Researcher: The target is ribosome-binding factor A from a Chloroflexota bacterium: MARSTRPFTAREAGSVDRMRRVNDLLRDTIAEVVSRELKDPRLELALLSVTEVRASRDLRNATVFISAMTAPDSSPEEQSRVGQEAIDALTRAAPFIHRTIRRRLHMKRIPWPSFELDSRIAGSADIQERIRALSESQPSS

The starting nanobody, numbered sequentially and not by an antibody scheme, is: QLQLVESGGGLVQAGGSMRLSCAASRNIINYYMGWHRQAPGKQRELVAKIRSSIAKYADSVKGRFTISRDNTKNTVYLQMNSLKVEDTAVYYCAALDTYTGDAYWGQGTQVTVSS

Folding the sequences together gives this model.
């Protein structure tokens, strides 16, 4: 098995760029379906964003990363509960989401979506609160 | 970083109307925008949310409240009609970045509905 330490060839760079376009198209399409077409009460009363999609290269599966908004003073337990409720609702809706995307996109294959919380967001929210607190010590114009 | 500043709160008689505004420090086109409220002793709850032209509401305010946005003014509004004493709360503007998932909150504005 050869080492893969060489720079990308033109073909490999083109393949990476194609997967980025596929992931972006899937991300945008899934976000629209979730916001416009799902009628699950748990999803209708939550602020959710689809932050990233990572499709497998064979397009059989895609990991869909979700951010669910919580109040800044909510406990870690409440934050986890809100996030898990959103993931559970989206997972139950996966067949509907998959069918709807398939009708809208003319791709060779529509990957099956698996939903996960975006772990990068938990740290980001804390950092945003700290930055906001520092900004509030200066007058805004 | 996105800053949100609410205005328009105050005292109003039951049955009256009030409009809240949320001015954003930058373009809001790529954000889910929402209004939450927190009554004394209660958890903060989503009241209304909007993305593009799609608005959703909590059952307790449907038919009475309207959320709207003006992207050219970077402003989100909450029109509150037929106000009830139960609507008394601090109202918060919220934004969720549609791409990064970063969350932003305003400072809140007090709405008090007297009978």

Modeller: All structures and binding outcomes here are computed predictions, not measurements.

Researcher: What does T98S do in the binder's CDR3?

Modeller: It is predicted to strengthen binding, and this variant becomes the working design. Thr98 has a backbone hydrogen bond to the target's Arg27; Ser98 keeps it and adds one to target Ser49. Shedding a methyl group may help the loop settle against that strand.

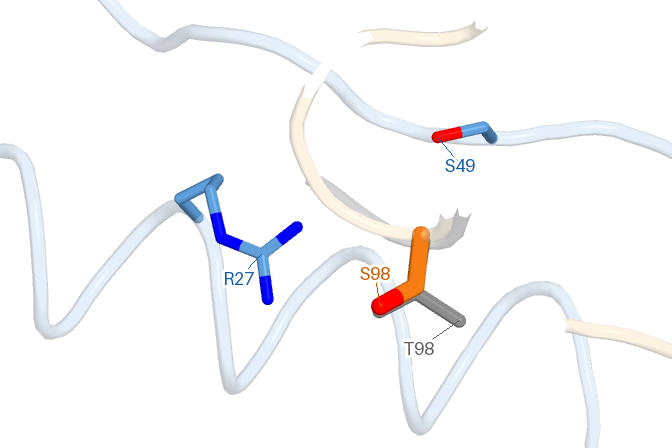
T98S is shown beside target Arg27 and Ser49, with the old side chain gray, the new one orange and target residues blue. Throughout, dashed lines are the polar contacts of just the one model drawn; some don't hold up in repeat predictions, and the text doesn't count them.

Researcher: How about A58W/S98H/Y99T, across CDR2 and CDR3?

Modeller: That is expected to be a much weaker binder. Trp58 rests more fully against target Leu45 than alanine does, but His98 loses the backbone bond to target Arg27, and Thr99 only grazes the arginine that the tyrosine ring lies against. Binder Lys49 also loses its bond to the backbone of target Glu44. A looser hold on Arg27 may contribute, though the swaps cannot be separated.

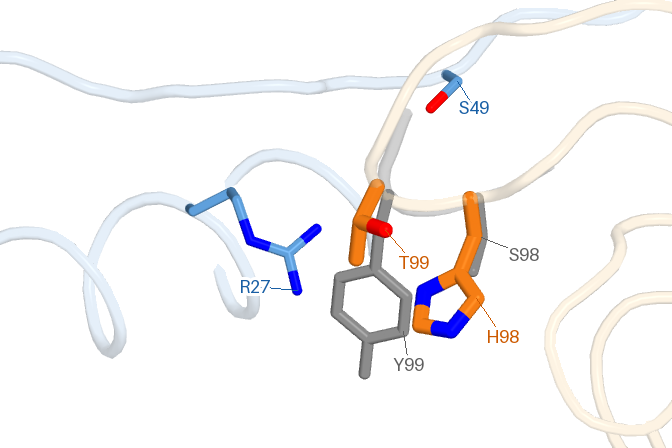
Y99T and S98H are shown with target Arg27 and Ser49.

Researcher: And R51L/S98T, which changes CDR2 and restores the threonine?

Modeller: The pair is predicted to weaken binding, so Ser98 stays. Arg51 hydrogen-bonds to target Ser35, which the nonpolar leucine only brushes. Thr98 keeps the backbone bonds to target Arg27 and Ser49 here, so the Ser49 bond does not require serine. Either swap could bear the cost.

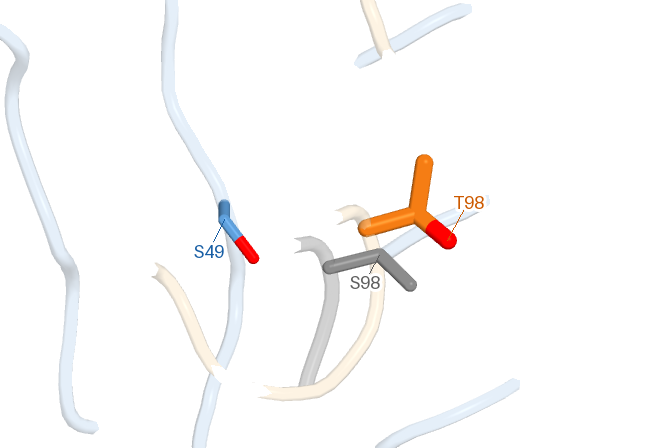
S98T is shown next to target Ser49.

Researcher: What happens with K56N/G101M/Y104I?

Modeller: Predicted binding weakens sharply, and the nanobody has no reliable placement. In the working design, CDR2's Lys56 forms a salt bridge with target Glu44, while in CDR3 the Gly101 backbone bonds to target Ser67 and Tyr104 skims target Met69. Asparagine cannot supply the charge and methionine adds bulk, but these are only possible causes.

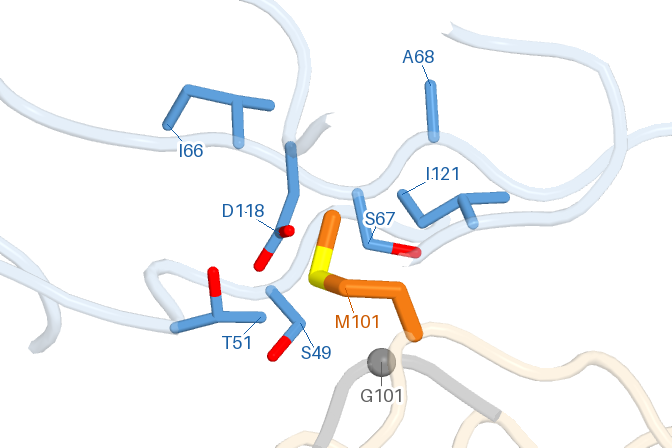
G101M, laid onto the earlier design's pose, is shown among target residues including Ser67, Asp118 and Ile121.

Researcher: What about A95L alone, early in CDR3?

Modeller: It is expected to be a weaker binder. Alanine and leucine both make only glancing contact with target Met69, so the larger side chain gains nothing visible. The contacts do not explain the decline.

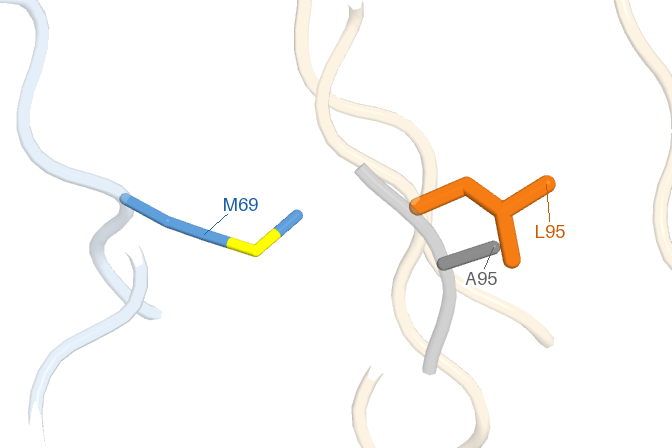
A95L is shown with target Met69.

Researcher: And the same swap next door, A94L?

Modeller: This one is predicted to weaken binding greatly. Ala94 sits against target Met69, whereas the leucine variant yields no trustworthy pose. The likely reading is that a methyl group fits this space and a longer, branched side chain does not.

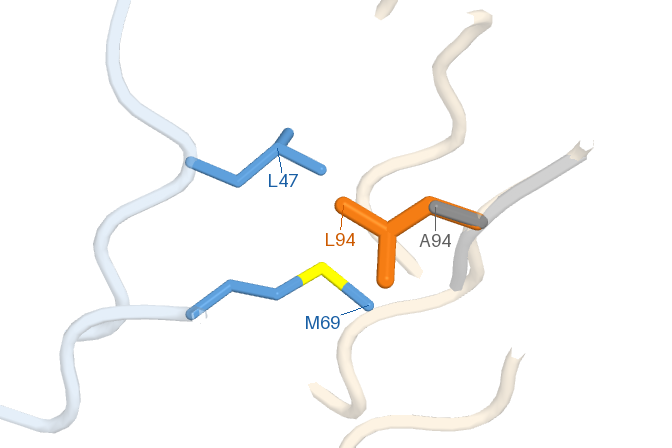
A94L, laid onto the earlier design's pose, is shown with target Leu47 and Met69.

Researcher: How does Y32T/R51F fare, in CDR1 and CDR2?

Modeller: A weaker binder is expected. Tyr32 lies across target Leu48 and Ser49, while the short threonine scarcely reaches target Leu47. Phe51 replaces arginine's hydrogen bond to target Ser35 with simple packing. Losing the ring at 32 plausibly leaves a gap, although this variant does not isolate it.

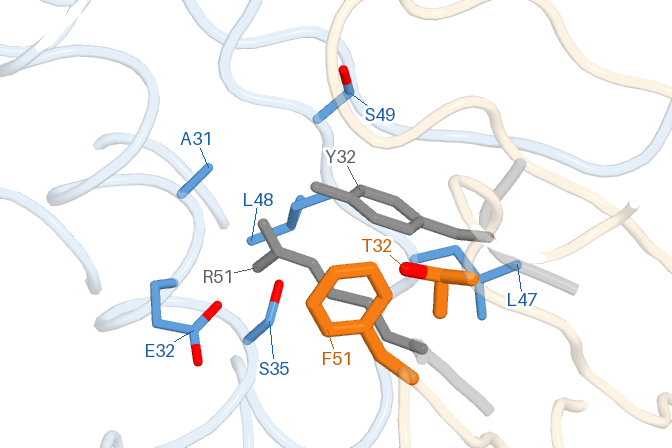
Y32T and R51F are shown with target residues including Ser35, Leu47, Leu48 and Ser49.

Researcher: What comes of R51N/G101N/A103Y?

Modeller: It is predicted to weaken binding severely, with no dependable pose to inspect. The original residues bond to target Ser35, bond through the backbone to target Ser67 and nestle against target Met69, respectively. Tyrosine may be too large for the alanine's place in CDR3, but the other swaps could matter too.

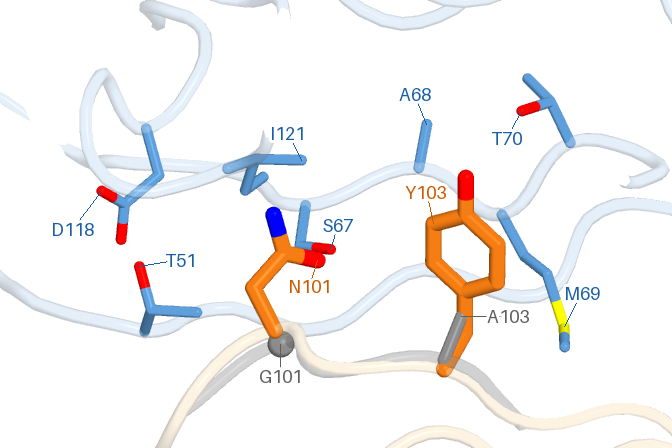
G101N and A103Y, laid onto the earlier design's pose, are shown near target Ser67, Met69, Thr70 and Ile121.

Researcher: And Y32F/A103V/Y104R?

Modeller: A far weaker binder is expected, and its position on the target is uncertain. Phenylalanine removes the hydroxyl from the ring that meets target Leu48 and Ser49. Valine adds branching beside target Met69, and arginine puts a charge at the fringe of that contact. Crowding around the methionine is a reasonable guess, but no more.

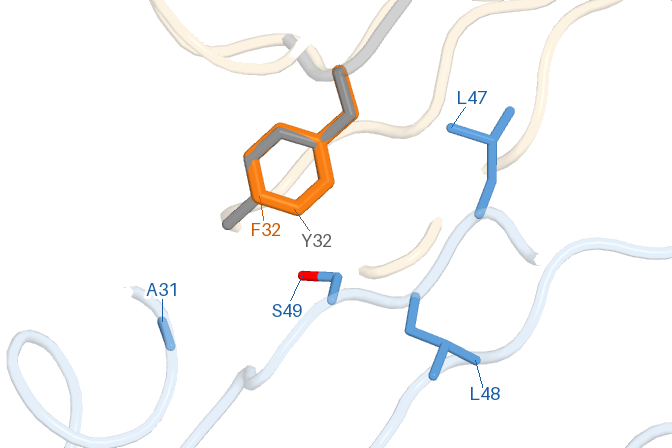
Y32F, laid onto the earlier design's pose, is shown with target Ala31, Leu47, Leu48 and Ser49.

Researcher: What does G34Y/S98R/A103Y do?

Modeller: It is predicted to weaken binding by a wide margin. In CDR1, Tyr34 reaches target Leu47 and Met69, where glycine hardly meets Leu47. Tyr103 contacts target Met69 and Ile121 and hydrogen-bonds to Thr70. Yet Arg98 loses the backbone bonds to target Arg27 and Ser49, binder Tyr32 comes off target Leu48, and binder Lys49 comes off target Leu47. The added bulk seems to buy new contacts at the expense of the existing fit.

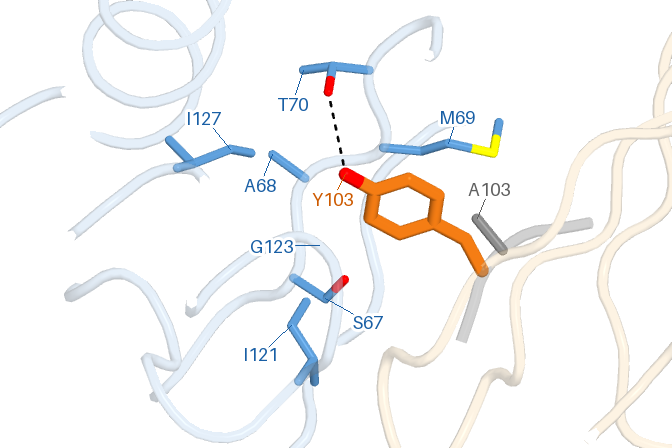
A103Y is shown among target residues including Met69, Thr70 and Ile121.

Researcher: How about Y32W by itself?

Modeller: Tryptophan is predicted to weaken binding. Its larger ring lies against target Ser35 and Leu47, leaving the tyrosine's contacts with Leu48 and Ser49. That suggests meeting this target strand matters more than offering extra aromatic surface.

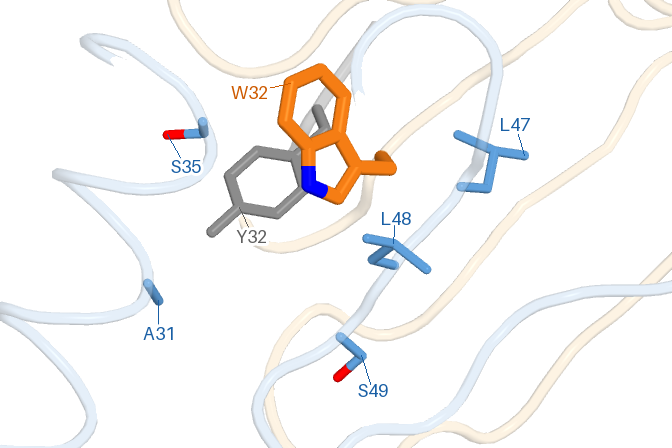
Y32W is shown with target Ala31, Ser35, Leu47, Leu48 and Ser49.

Researcher: What about L96F/S98T/Y99E, all in CDR3?

Modeller: That is expected to be a much weaker binder, and no convincing complex emerges. Leu96 fits among target Leu47, Leu48, Ser49 and Met69, where a rigid ring may be awkward. Ser98 and Tyr99 both engage target Arg27. Glutamate could in principle pair with that arginine, but nothing shows it doing so.

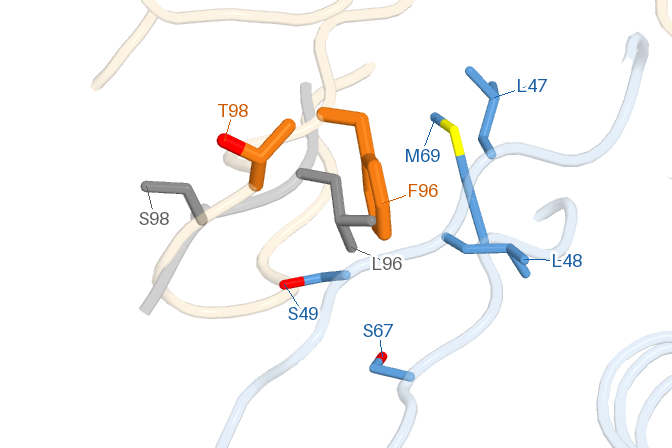
L96F and S98T are shown with target Leu47, Leu48, Ser49, Ser67 and Met69.

Researcher: And R51F/Y99R?

Modeller: Together they are predicted to strengthen binding, and both join T98S in the working design. Phe51 gives up the hydrogen bond to target Ser35 and has no consistent contact. Arg99 replaces the tyrosine's packing against target Arg27 with a nearby like charge, normally unfavorable. These contacts do not explain the gain, and neither swap can take sole credit.

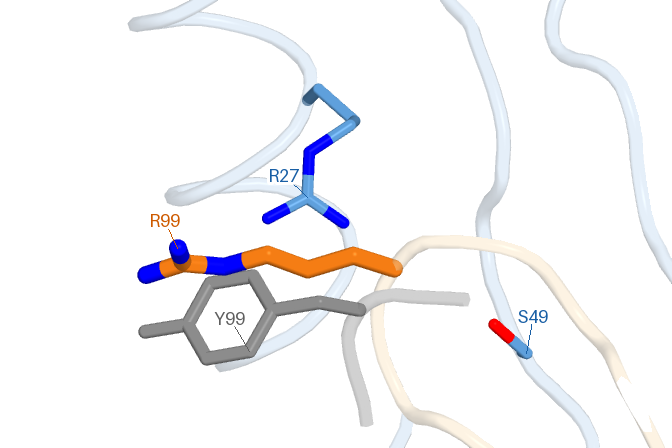
Y99R is shown with target Arg27 and Ser49.

Researcher: From there, what does K49T/Y104L do?

Modeller: Predicted binding becomes far weaker. CDR2's Lys49 hydrogen-bonds to the backbone of target Leu43 and Ala46 and lies along Glu44 and Leu47. Threonine keeps only the Leu47 contact. Binder Lys56 also loses its salt bridge to target Glu44, though binder Tyr32 gains contact with Leu47. Position 104 merely skims target Met69 either way, so the loss of lysine's reach and amino group is the likelier cause.

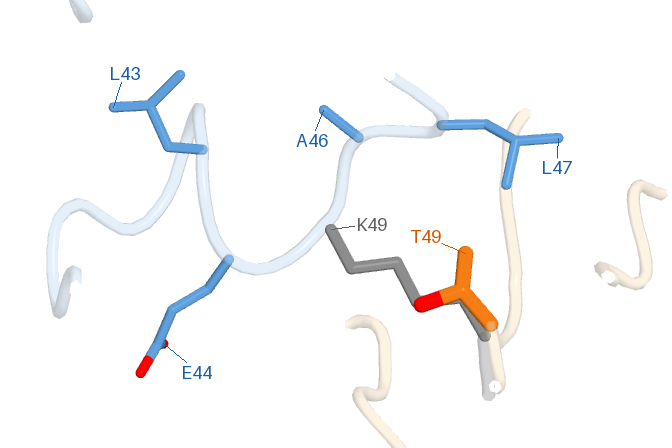
K49T is shown with target Leu43, Glu44, Ala46 and Leu47.

Researcher: How does G101V fare in CDR3?

Modeller: Binding is predicted to stay about the same, so glycine remains. Valine trades the backbone bond to target Ser67 for packing against target Ser67, Asp118, Arg120 and Ala122. Binder Arg99 settles against target Arg27, and a backbone bond to target Ser49 passes from binder Ser98 to Thr100. The gains and losses appear to cancel.

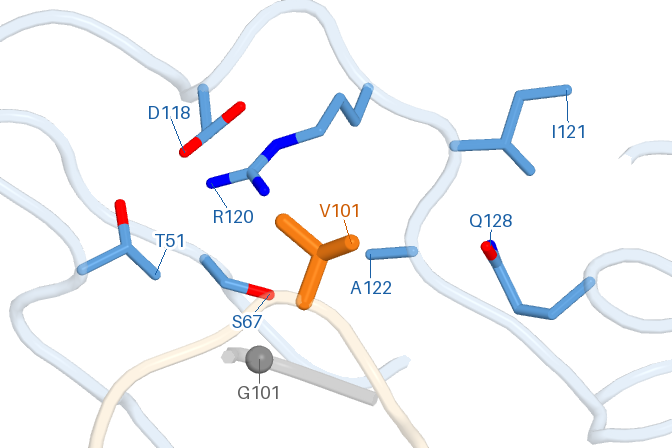
G101V is shown among target residues including Ser67, Asp118, Arg120 and Ala122.

Researcher: What about Y32H/S53D/A55T, in CDR1 and CDR2?

Modeller: This variant is expected to be a stronger binder and becomes the working design. His32 exchanges the tyrosine's packing for a hydrogen bond to the backbone of target Leu48. Asp53 forms a salt bridge with target Arg36, where serine has no lasting contact, and binder Ile54 gains contact with target Ser35. Position 55 has no stable partner before or after. The new polar pairings are plausible contributors, though neither is isolated.

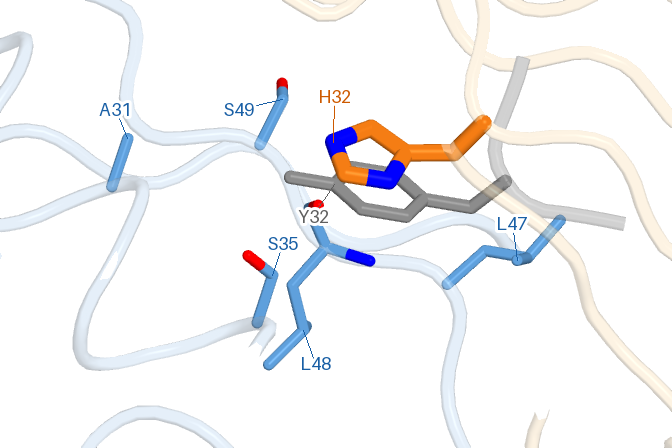
Y32H is shown with target Ala31, Ser35, Leu47, Leu48 and Ser49.

Researcher: And L96I in CDR3?

Modeller: Predicted binding is essentially unchanged, and leucine stays. Isoleucine still meets target Leu47, Leu48 and Ser49 but exchanges Met69 for Ser67, while binder His32 loses its bond to the Leu48 backbone. The site seems to tolerate an aliphatic side chain of the same size.

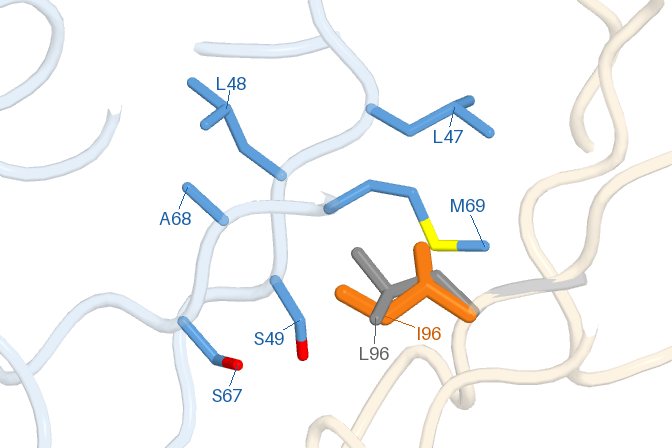
L96I is shown with target residues including Leu47, Leu48, Ser49, Ser67 and Met69.

Researcher: What does A58M/A95I/R99D do?

Modeller: It is predicted to weaken binding greatly. In the current working design, Arg99 lies against target Arg27 despite their like charges and forms a salt bridge with target Asp28. Asp99 bridges to Arg27 instead. Positions 58 and 95 remain marginal contacts for target Leu45 and Met69. Binder His32 and Leu96 gain packing, but binder Asp97 loses its backbone bond to target Ser49, and binder Lys56 its packing against target Glu44. The cause cannot be assigned to one swap, but an attractive charge pair does not guarantee a better prediction.

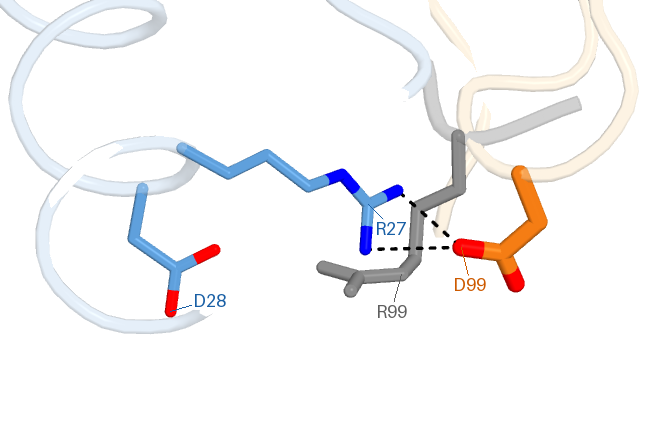
R99D is shown with target Arg27 and Asp28.

Researcher: Which design comes out best overall?

Modeller: The working design carrying Y32H/R51F/S53D/A55T/T98S/Y99R. It is expected to be a much stronger binder than the start, and its interface is predicted with confidence. Its sequence is: QLQLVESGGGLVQAGGSMRLSCAASRNIINYHMGWHRQAPGKQRELVAKIFSDITKYADSVKGRFTISRDNTKNTVYLQMNSLKVEDTAVYYCAALDSRTGDAYWGQGTQVTVSS

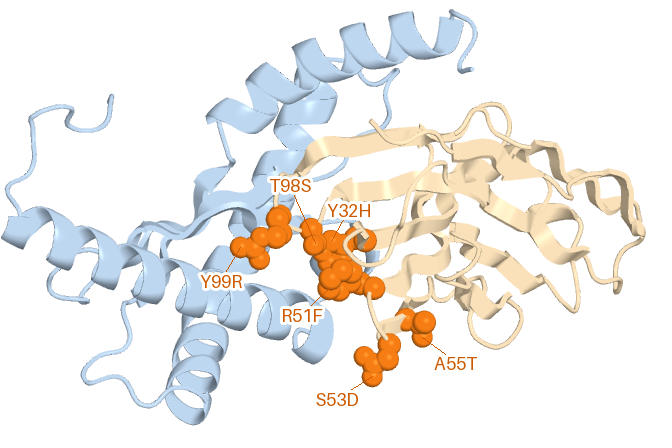
The whole final complex is shown with the target pale blue, the binder pale orange and side chains that differ from the start as orange spheres.

Researcher: So what does this target want from a binder?

Modeller: The predictions favor a snug hydrophobic center around target Leu47 and Met69, with small side chains at binder 94 and 103 and leucine or isoleucine at 96. The binder's framework extends that patch, with Trp105 covering target Met69 through Pro72, and His36 and Leu46 meeting target Leu47 and Leu45, although no swap tests those. The CDR3 backbone at 97, 98 and 101 bonds to target Ser49, Arg27 and Ser67, with serine preferred at 98 and glycine or valine accepted at 101.

Around that center, they favor matched polar groups: binder Lys49 reaching the target backbone from Leu43 to Ala46, and binder Lys56, Asp53 and Arg99 pairing with target Glu44, Arg36 and Asp28, respectively. Binder position 32 seems to suit histidine or tyrosine, rings that engage target Leu48. Most of these polar preferences rest on combined swaps, so they are less certain individually.

The predictions argue against leucine at binder 94 or 95 and tryptophan at 32 and, more tentatively, against enlarging Ala103 or replacing Lys49 or Lys56 with short, neutral residues. Extra bulk that gains contacts while disturbing the existing fit brings no predicted benefit.